Interviewer: What chemical problem does this site pose?

Designer: The target, a 2'-5' RNA ligase family protein from Nocardiaceae, presents arginines and histidines beside exposed hydrophobic side chains. A nanobody has to displace water from both kinds of surface and make up the cost. Every structure and binding effect discussed here is inferred by computation, not observed.

Interviewer: The target sequence is: MVQSVELLLDDTADAEIRRQWDLLAVAGVAAPAPEHRPHITLAVARQIWPRLEHALAATEFRPLPITLGGLLVFGSRSPILVRSVVPSEALLQLHRRIHAVLAQCPGVPATVRPDGWSPHITLARRLRPQQLAEAIHAVATDHDTTATVVGIRRWDGDQHRAWNLTRPNGR

The starting nanobody is: QLQLVESGGGLVQAGGSMRLSCAASGFIDDYFMGWHRQAPGKQRELVAKIDDDGPYYDDSVKGRFTISRDNTKNTVYLQMNSLKVEDTAVYYCAAGDLIIFEDYDYWGQGTQVTVSS

Structure prediction before any mutation:
Amino acid sequence: MVQSVELLLDDTADAEIRRQWDLLAVAGVAAPAPEHRPHITLAVARQIWPRLEHALAATEFRPLPITLGGLLVFGSRSPILVRSVVPSEALLQLHRRIHAVLAQCPGVPATVRPDGWSPHITLARRLRPQQLAEAIHAVATDHDTTATVVGIRRWDGDQHRAWNLTRPNGR
Amino acid sequence: QLQLVESGGGLVQAGGSMRLSCAASGFIDDYFMGWHRQAPGKQRELVAKIDDDGPYYDDSVKGRFTISRDNTKNTVYLQMNSLKVEDTAVYYCAAGDLIIFEDYDYWGQGTQVTVSS
Repeated sequence: MVQSVELLLDDTADAEIRRQWDLLAVAGVAAPAPEHRPHITLAVARQIWPRLEHALAATEFRPLPITLGGLLVFGSRSPILVRSVVPSEALLQLHRRIHAVLAQCPGVPATVRPDGWSPHITLARRLRPQQLAEAIHAVATDHDTTATVVGIRRWDGDQHRAWNLTRPNGR
Repeated sequence: QLQLVESGGGLVQAGGSMRLSCAASGFIDDYFMGWHRQAPGKQRELVAKIDDDGPYYDDSVKGRFTISRDNTKNTVYLQMNSLKVEDTAVYYCAAGDLIIFEDYDYWGQGTQVTVSS
């Protein structure tokens, strides 16, 4: 756990997710840690072997249109509130391609494998169940929002480091 | 909100053994657990972590340290054998969410381990 590959949003969508984090903070719900950017977790493992780090860095990436959808709730004891990302064919194909690189790594959760993945952006975690209705009211939206994935990064939660894997654009 | 409290630290001679404990205020079934350490003037570093599939160790401690968990007691242990002066640090228990997987969200206050020559 905490060895991940993450997609990054365009500046407008990034700012919108940060605005939703601020709305949750006003409602008394803790935002994600400051060093985390708004992101979509594409893959997770307990350990990523050094040779696969090179293979990840060689992965081709192009900016990808996405749709930010409604809210999802994960878990019941300590609910986690997330913004859904519409699982378009293009997004699911990118996910399968990255997963194929990491499939043999130890500790890959079922919820990030093909056919088990619900693409999302985390809004709040460690909620008390009593806070959930207010949190939903703070950030629920009437319409989906279009955005663009513009980057892909490696996150090492054990060393608290991030680095870009591929350039989002030809320069 | 999960609270973590470490115990079992102290002074030990090089080559000795020590067992650290981390008591959690709630169920640890839904978390991956880890031990990190921080020597003076250095960055905090991973020592060991454990989830449902088993343990993982930093190379510097592999074969000498053993992480284990007892979910019925909501407790995580670090058995430290063949201690070296270089193992001197504050040791922190940490927990991360098994649903989101992104970071260690909960940290203990730490317990000092001092290995004398």

Numbering is sequential along each chain, with no antibody scheme. Each trial alters the template, meaning the best design so far. What happens with I to H at position 99?

Designer: I99, in CDR3, rests against the target's F74 and I80. The substitution is disfavored by the calculation. Histidine reaches the same pair, so its polar ring is probably a poorer match for that hydrophobic patch.

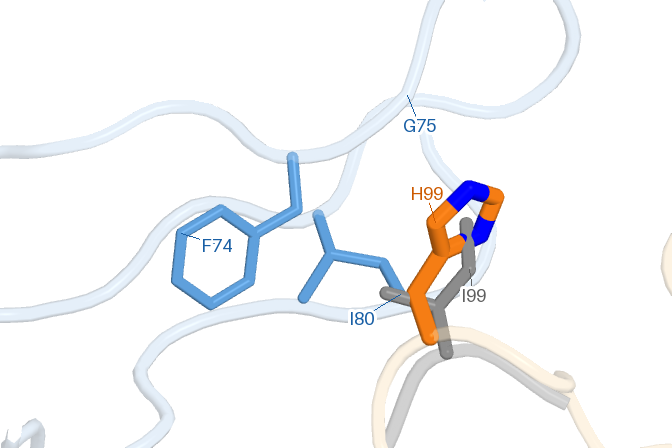
I to H at position 99, with the old side chain gray, the new one orange, and target F74, G75 and I80 blue. These views use one predicted model apiece and draw its polar contacts as dashes; the description keeps to bonds found in a majority of the models.

Interviewer: And D to W at position 105?

Designer: This CDR3 aspartate lies against target R125 and R126, forming a salt bridge with R125. The variant is predicted to bind far more weakly. Tryptophan cannot be placed reliably, so lost charge and added bulk are only plausible explanations.

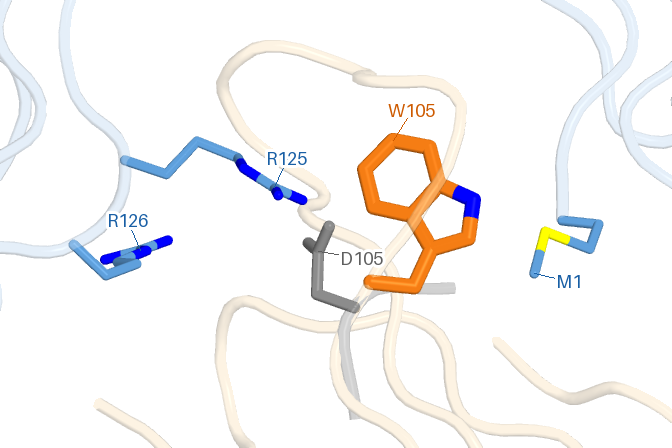
D to W at position 105, with target M1, R125 and R126.

Interviewer: What about F to I at position 101?

Designer: F101, also in CDR3, touches target M1, V44 and P109. The modelled interface deteriorates. Isoleucine keeps M1 and V44 but misses P109, though that alone does not establish the cause.

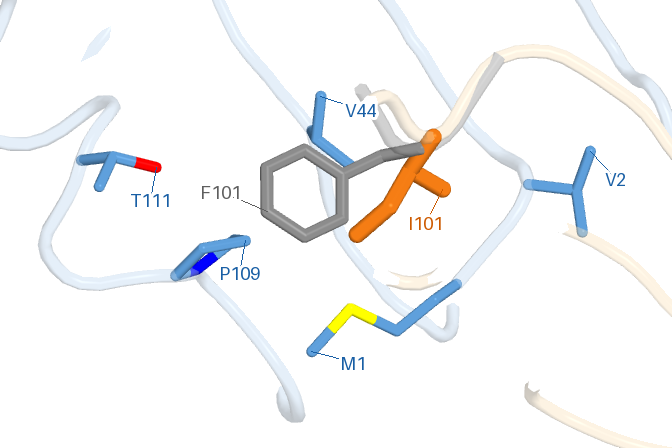
F to I at position 101, with target M1, V44 and P109.

Interviewer: How does P to T at position 55 fare?

Designer: This CDR2 proline has no consistent contact with the target. The substitution is expected to enhance affinity, and it enters the template. Threonine only grazes target R46, but the binder's neighboring Y56 now leans on that arginine. Removing proline's backbone constraint may let the loop settle differently. The Y56 contact also appears in disfavored variants, so it is no guarantee of a gain.

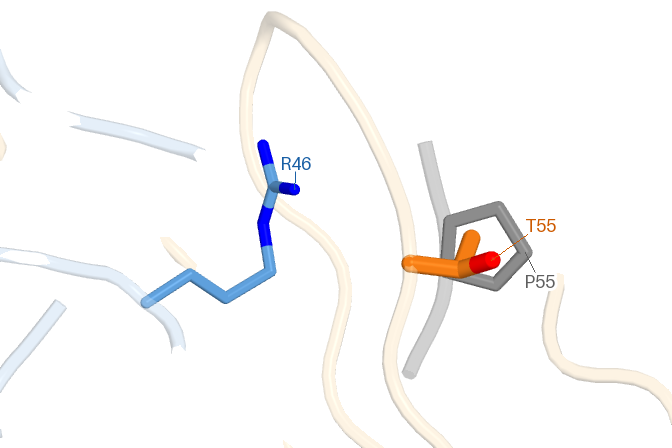
P to T at position 55, with target R46.

Interviewer: What does F to M at position 32 do?

Designer: In this template, F32 of CDR1 covers target M1 and V2. The calculation strongly disfavors the change. Methionine retains only M1. The binder's L98 also loses M1, while V2 loses its packing with binder Y104 and its backbone hydrogen bond with binder F101. The ring may help organize CDR3 around the target's N-terminus.

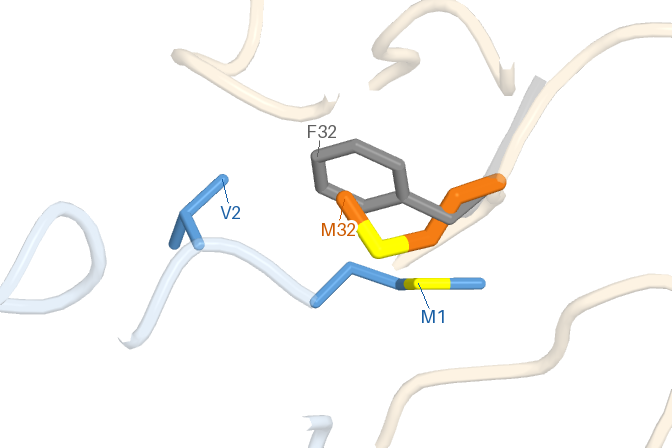
F to M at position 32, with target M1 and V2.

Interviewer: And F to W at position 32?

Designer: The starting point is the same phenylalanine against target M1 and V2. Tryptophan is expected to reduce affinity. It keeps both contacts, but packing is lost between binder L98 and target M1, and between binder Y104 and target D158. A larger ring seems to disturb its neighbors, though it costs less than having no ring.

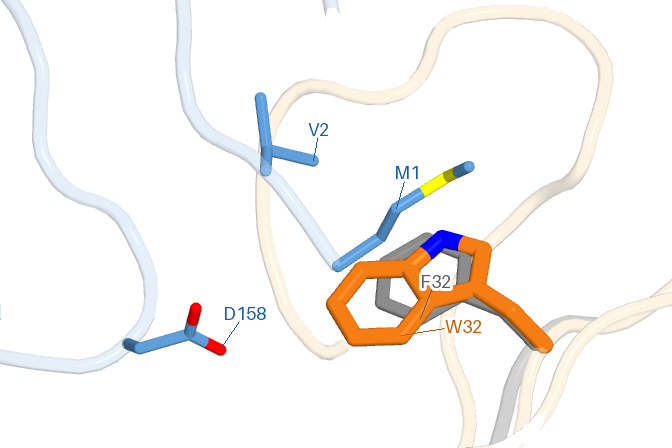
F to W at position 32, with target M1, V2 and D158.

Interviewer: What follows from G to Y at position 54?

Designer: This CDR2 glycine just brushes target R46. The modelled interface deteriorates sharply. Tyrosine meets target R46 and P106 and hydrogen-bonds to Q47, but R46 loses its salt bridge with binder D53 and its packing with binder K49 and Y56. The new contacts apparently displace a better arrangement, and the turn may also need glycine's flexibility.

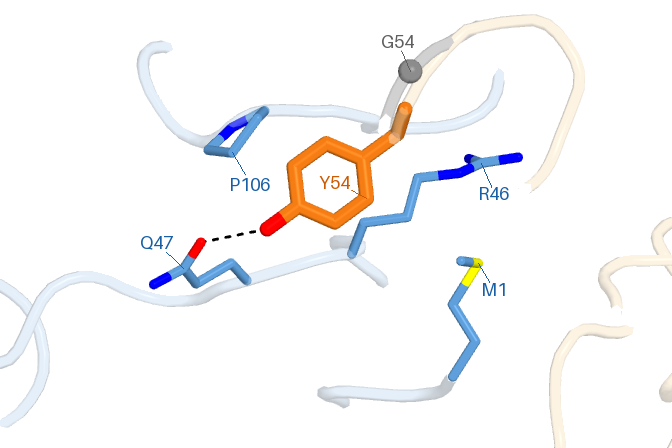
G to Y at position 54, with target R46, Q47 and P106.

Interviewer: What about F to T at position 101?

Designer: Here F101 touches target M1, V44 and P109, and its backbone hydrogen-bonds to that of V2. Predicted affinity is about unchanged, and the template keeps phenylalanine. Threonine preserves everything except P109. Isoleucine loses that contact too, so P109 seems dispensable, and the contacts do not clearly explain why the two substitutions differ.

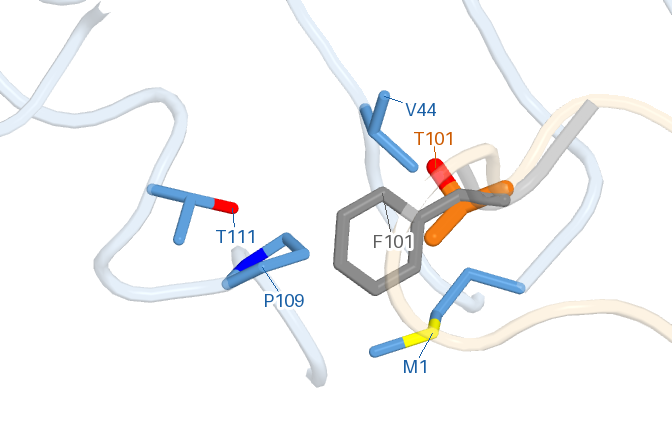
F to T at position 101, with target M1, V44, P109 and T111.

Interviewer: And D to N at position 105?

Designer: The aspartate pairs with target R125, and its backbone hydrogen-bonds to R126. Asparagine is expected to reduce affinity greatly. It still touches R125, but neither polar interaction survives, and the bridge from binder D30 to target R77 also goes. Because asparagine is nearly the same size, charge is the likely requirement, which fits the tryptophan result too.

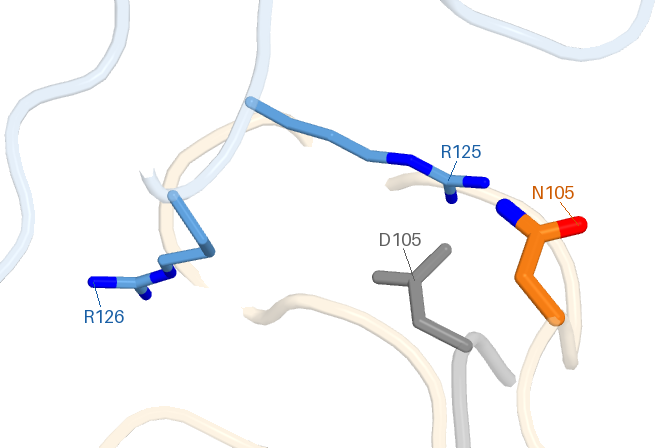
D to N at position 105, with target R125 and R126.

Interviewer: How does D to E at position 51 turn out?

Designer: D51, in CDR2, sits against target M1 and forms a salt bridge with R46. The variant is predicted to bind much more weakly. Glutamate keeps the bridge but loses M1, and the backbone bond between binder F101 and target V2 disappears. With charge conserved, the extra methylene probably upsets the local geometry.

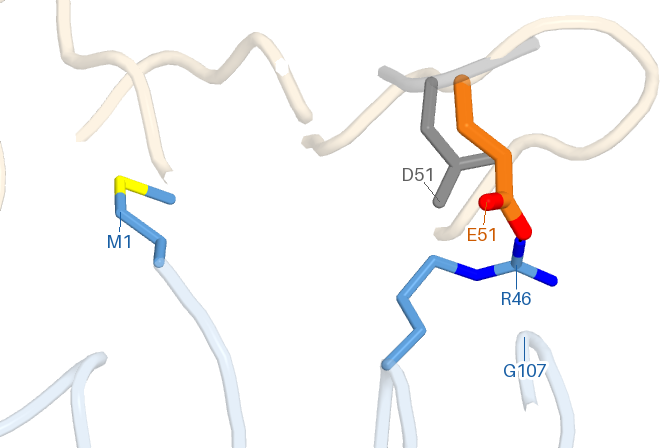
D to E at position 51, with target M1, R46 and G107.

Interviewer: What about I to V at position 100?

Designer: I100, in CDR3, contacts target F74, I80 and R125. Valine is favored by the calculation and joins T55 in the template. It keeps I80 and R125 and trades F74 for target H120, while binder E102 gains packing against target T122. A shorter hydrophobic side chain may let the loop seat more closely.

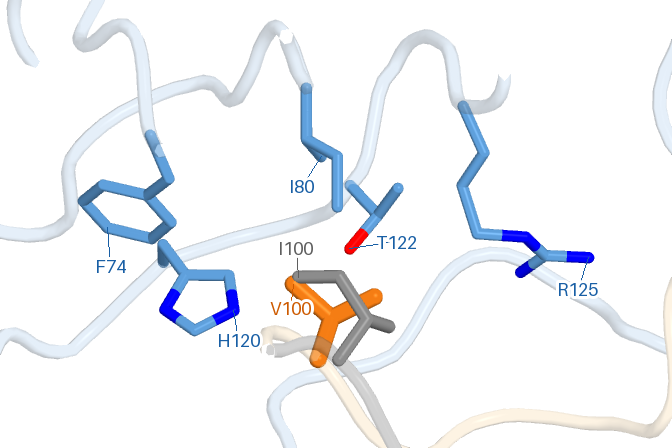
I to V at position 100, with target F74, I80, H120, T122 and R125.

Interviewer: And D to M at position 51?

Designer: The aspartate still touches target M1 and pairs with R46. The modelled interface deteriorates. Methionine touches both but cannot form a salt bridge, and new hydrogen bonds from binder D53 and T55 apparently do not compensate. Taken with glutamate, this suggests that both negative charge and short reach matter here.

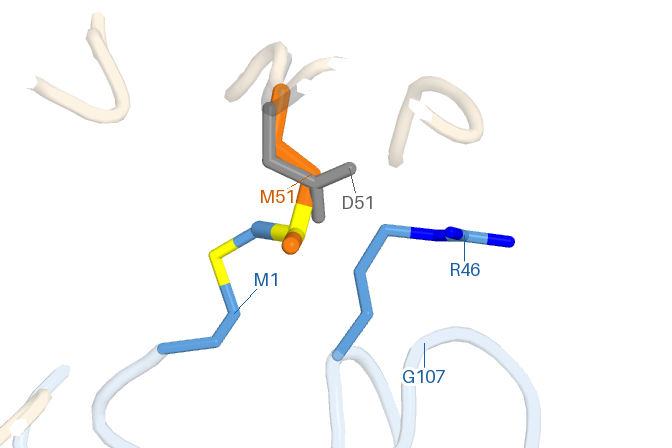
D to M at position 51, with target M1, R46 and G107.

Interviewer: What does F to G at position 27 do?

Designer: This CDR1 ring lies against target R77. The calculation is essentially indifferent, so F27 stays. Glycine makes no lasting contact, while binder D103 gains a hydrogen bond to target H160. Either the ring contributes little or its loss is offset.

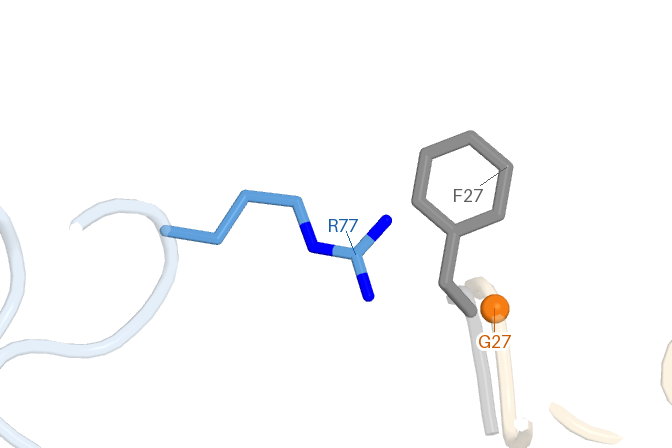
F to G at position 27, with target R77.

Interviewer: What about F to M at position 32, now with V100 in the template?

Designer: F32 still covers target M1 and V2. The variant is again predicted to bind far more weakly. Methionine again loses V2, and this time packing is lost from binder K49, D51 and E102 to target D158, M1 and T122, respectively. The side effects differ between templates, which points to the ring's own fit as the common factor.

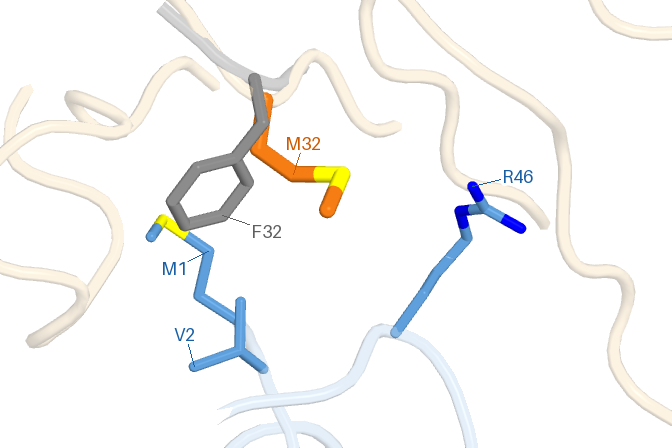
F to M at position 32, with target M1, V2 and R46.

Interviewer: And D to Y at position 103?

Designer: D103, in CDR3, rests on target H36 and hydrogen-bonds to it. Tyrosine is strongly disfavored by the calculation. It touches target H36 and R125 without that bond, and binder E102 loses its packing on target T122. Ring contacts seem a poor replacement for a compact, charged hydrogen-bond acceptor.

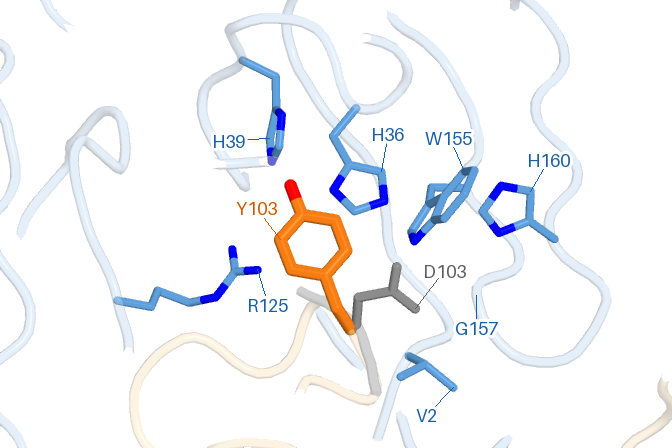
D to Y at position 103, with target H36, R125, W155 and H160.

Interviewer: How does D to I at position 103 compare?

Designer: It replaces the same aspartate bonded to target H36. The substitution is expected to reduce affinity substantially. Its placement is too uncertain to describe contacts, but an isoleucine side chain cannot hydrogen-bond, so losing the H36 bond could explain both results.

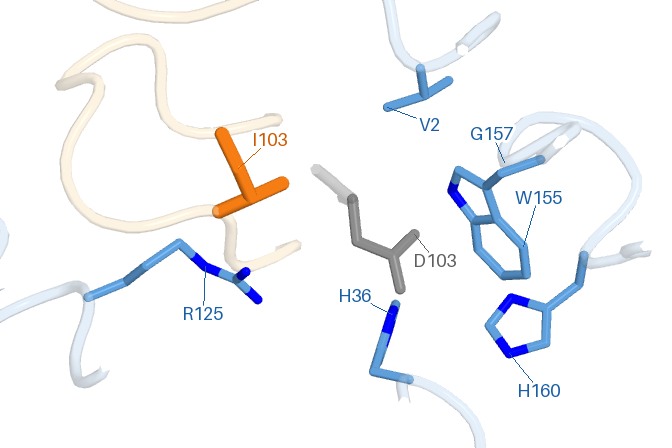
D to I at position 103, laid onto the earlier design's pose, with target H36, R125, W155 and H160.

Interviewer: Which design is best overall?

Designer: The one carrying P to T at position 55 and I to V at position 100. It is predicted to bind much more tightly than the starting nanobody, and its interface is modelled with confidence.

Its sequence is: QLQLVESGGGLVQAGGSMRLSCAASGFIDDYFMGWHRQAPGKQRELVAKIDDDGTYYDDSVKGRFTISRDNTKNTVYLQMNSLKVEDTAVYYCAAGDLIVFEDYDYWGQGTQVTVSS

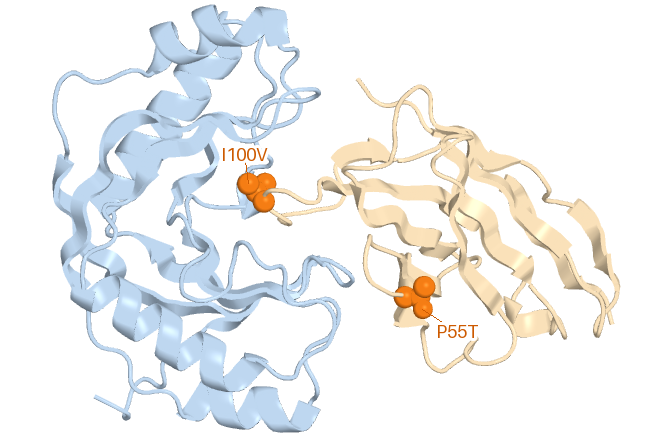
The whole final complex, with the target pale blue, the binder pale orange, and the side chains that differ from the start as orange spheres.

Interviewer: So what does this target want from a binder?

Designer: The predictions favor precisely placed aspartates: binder D51 at target R46, D105 at target R125, and D103 at target H36. The binder's D30, D53 and E102 also form salt bridges, though no trial isolates them. For packing, the predictions favor phenylalanine at 32 against target M1 and V2, isoleucine at 99 against target F74 and I80, and the smaller valine at 100. In CDR2 they favor glycine at 54 and threonine at 55.

Position 27 tolerates losing its ring, and 101 tolerates threonine but not isoleucine. The calculations argue against neutralizing the aspartates at 51, 103 or 105, lengthening 51, putting histidine at 99, adding bulk at 54, or exchanging F32 for a flexible chain or a larger ring.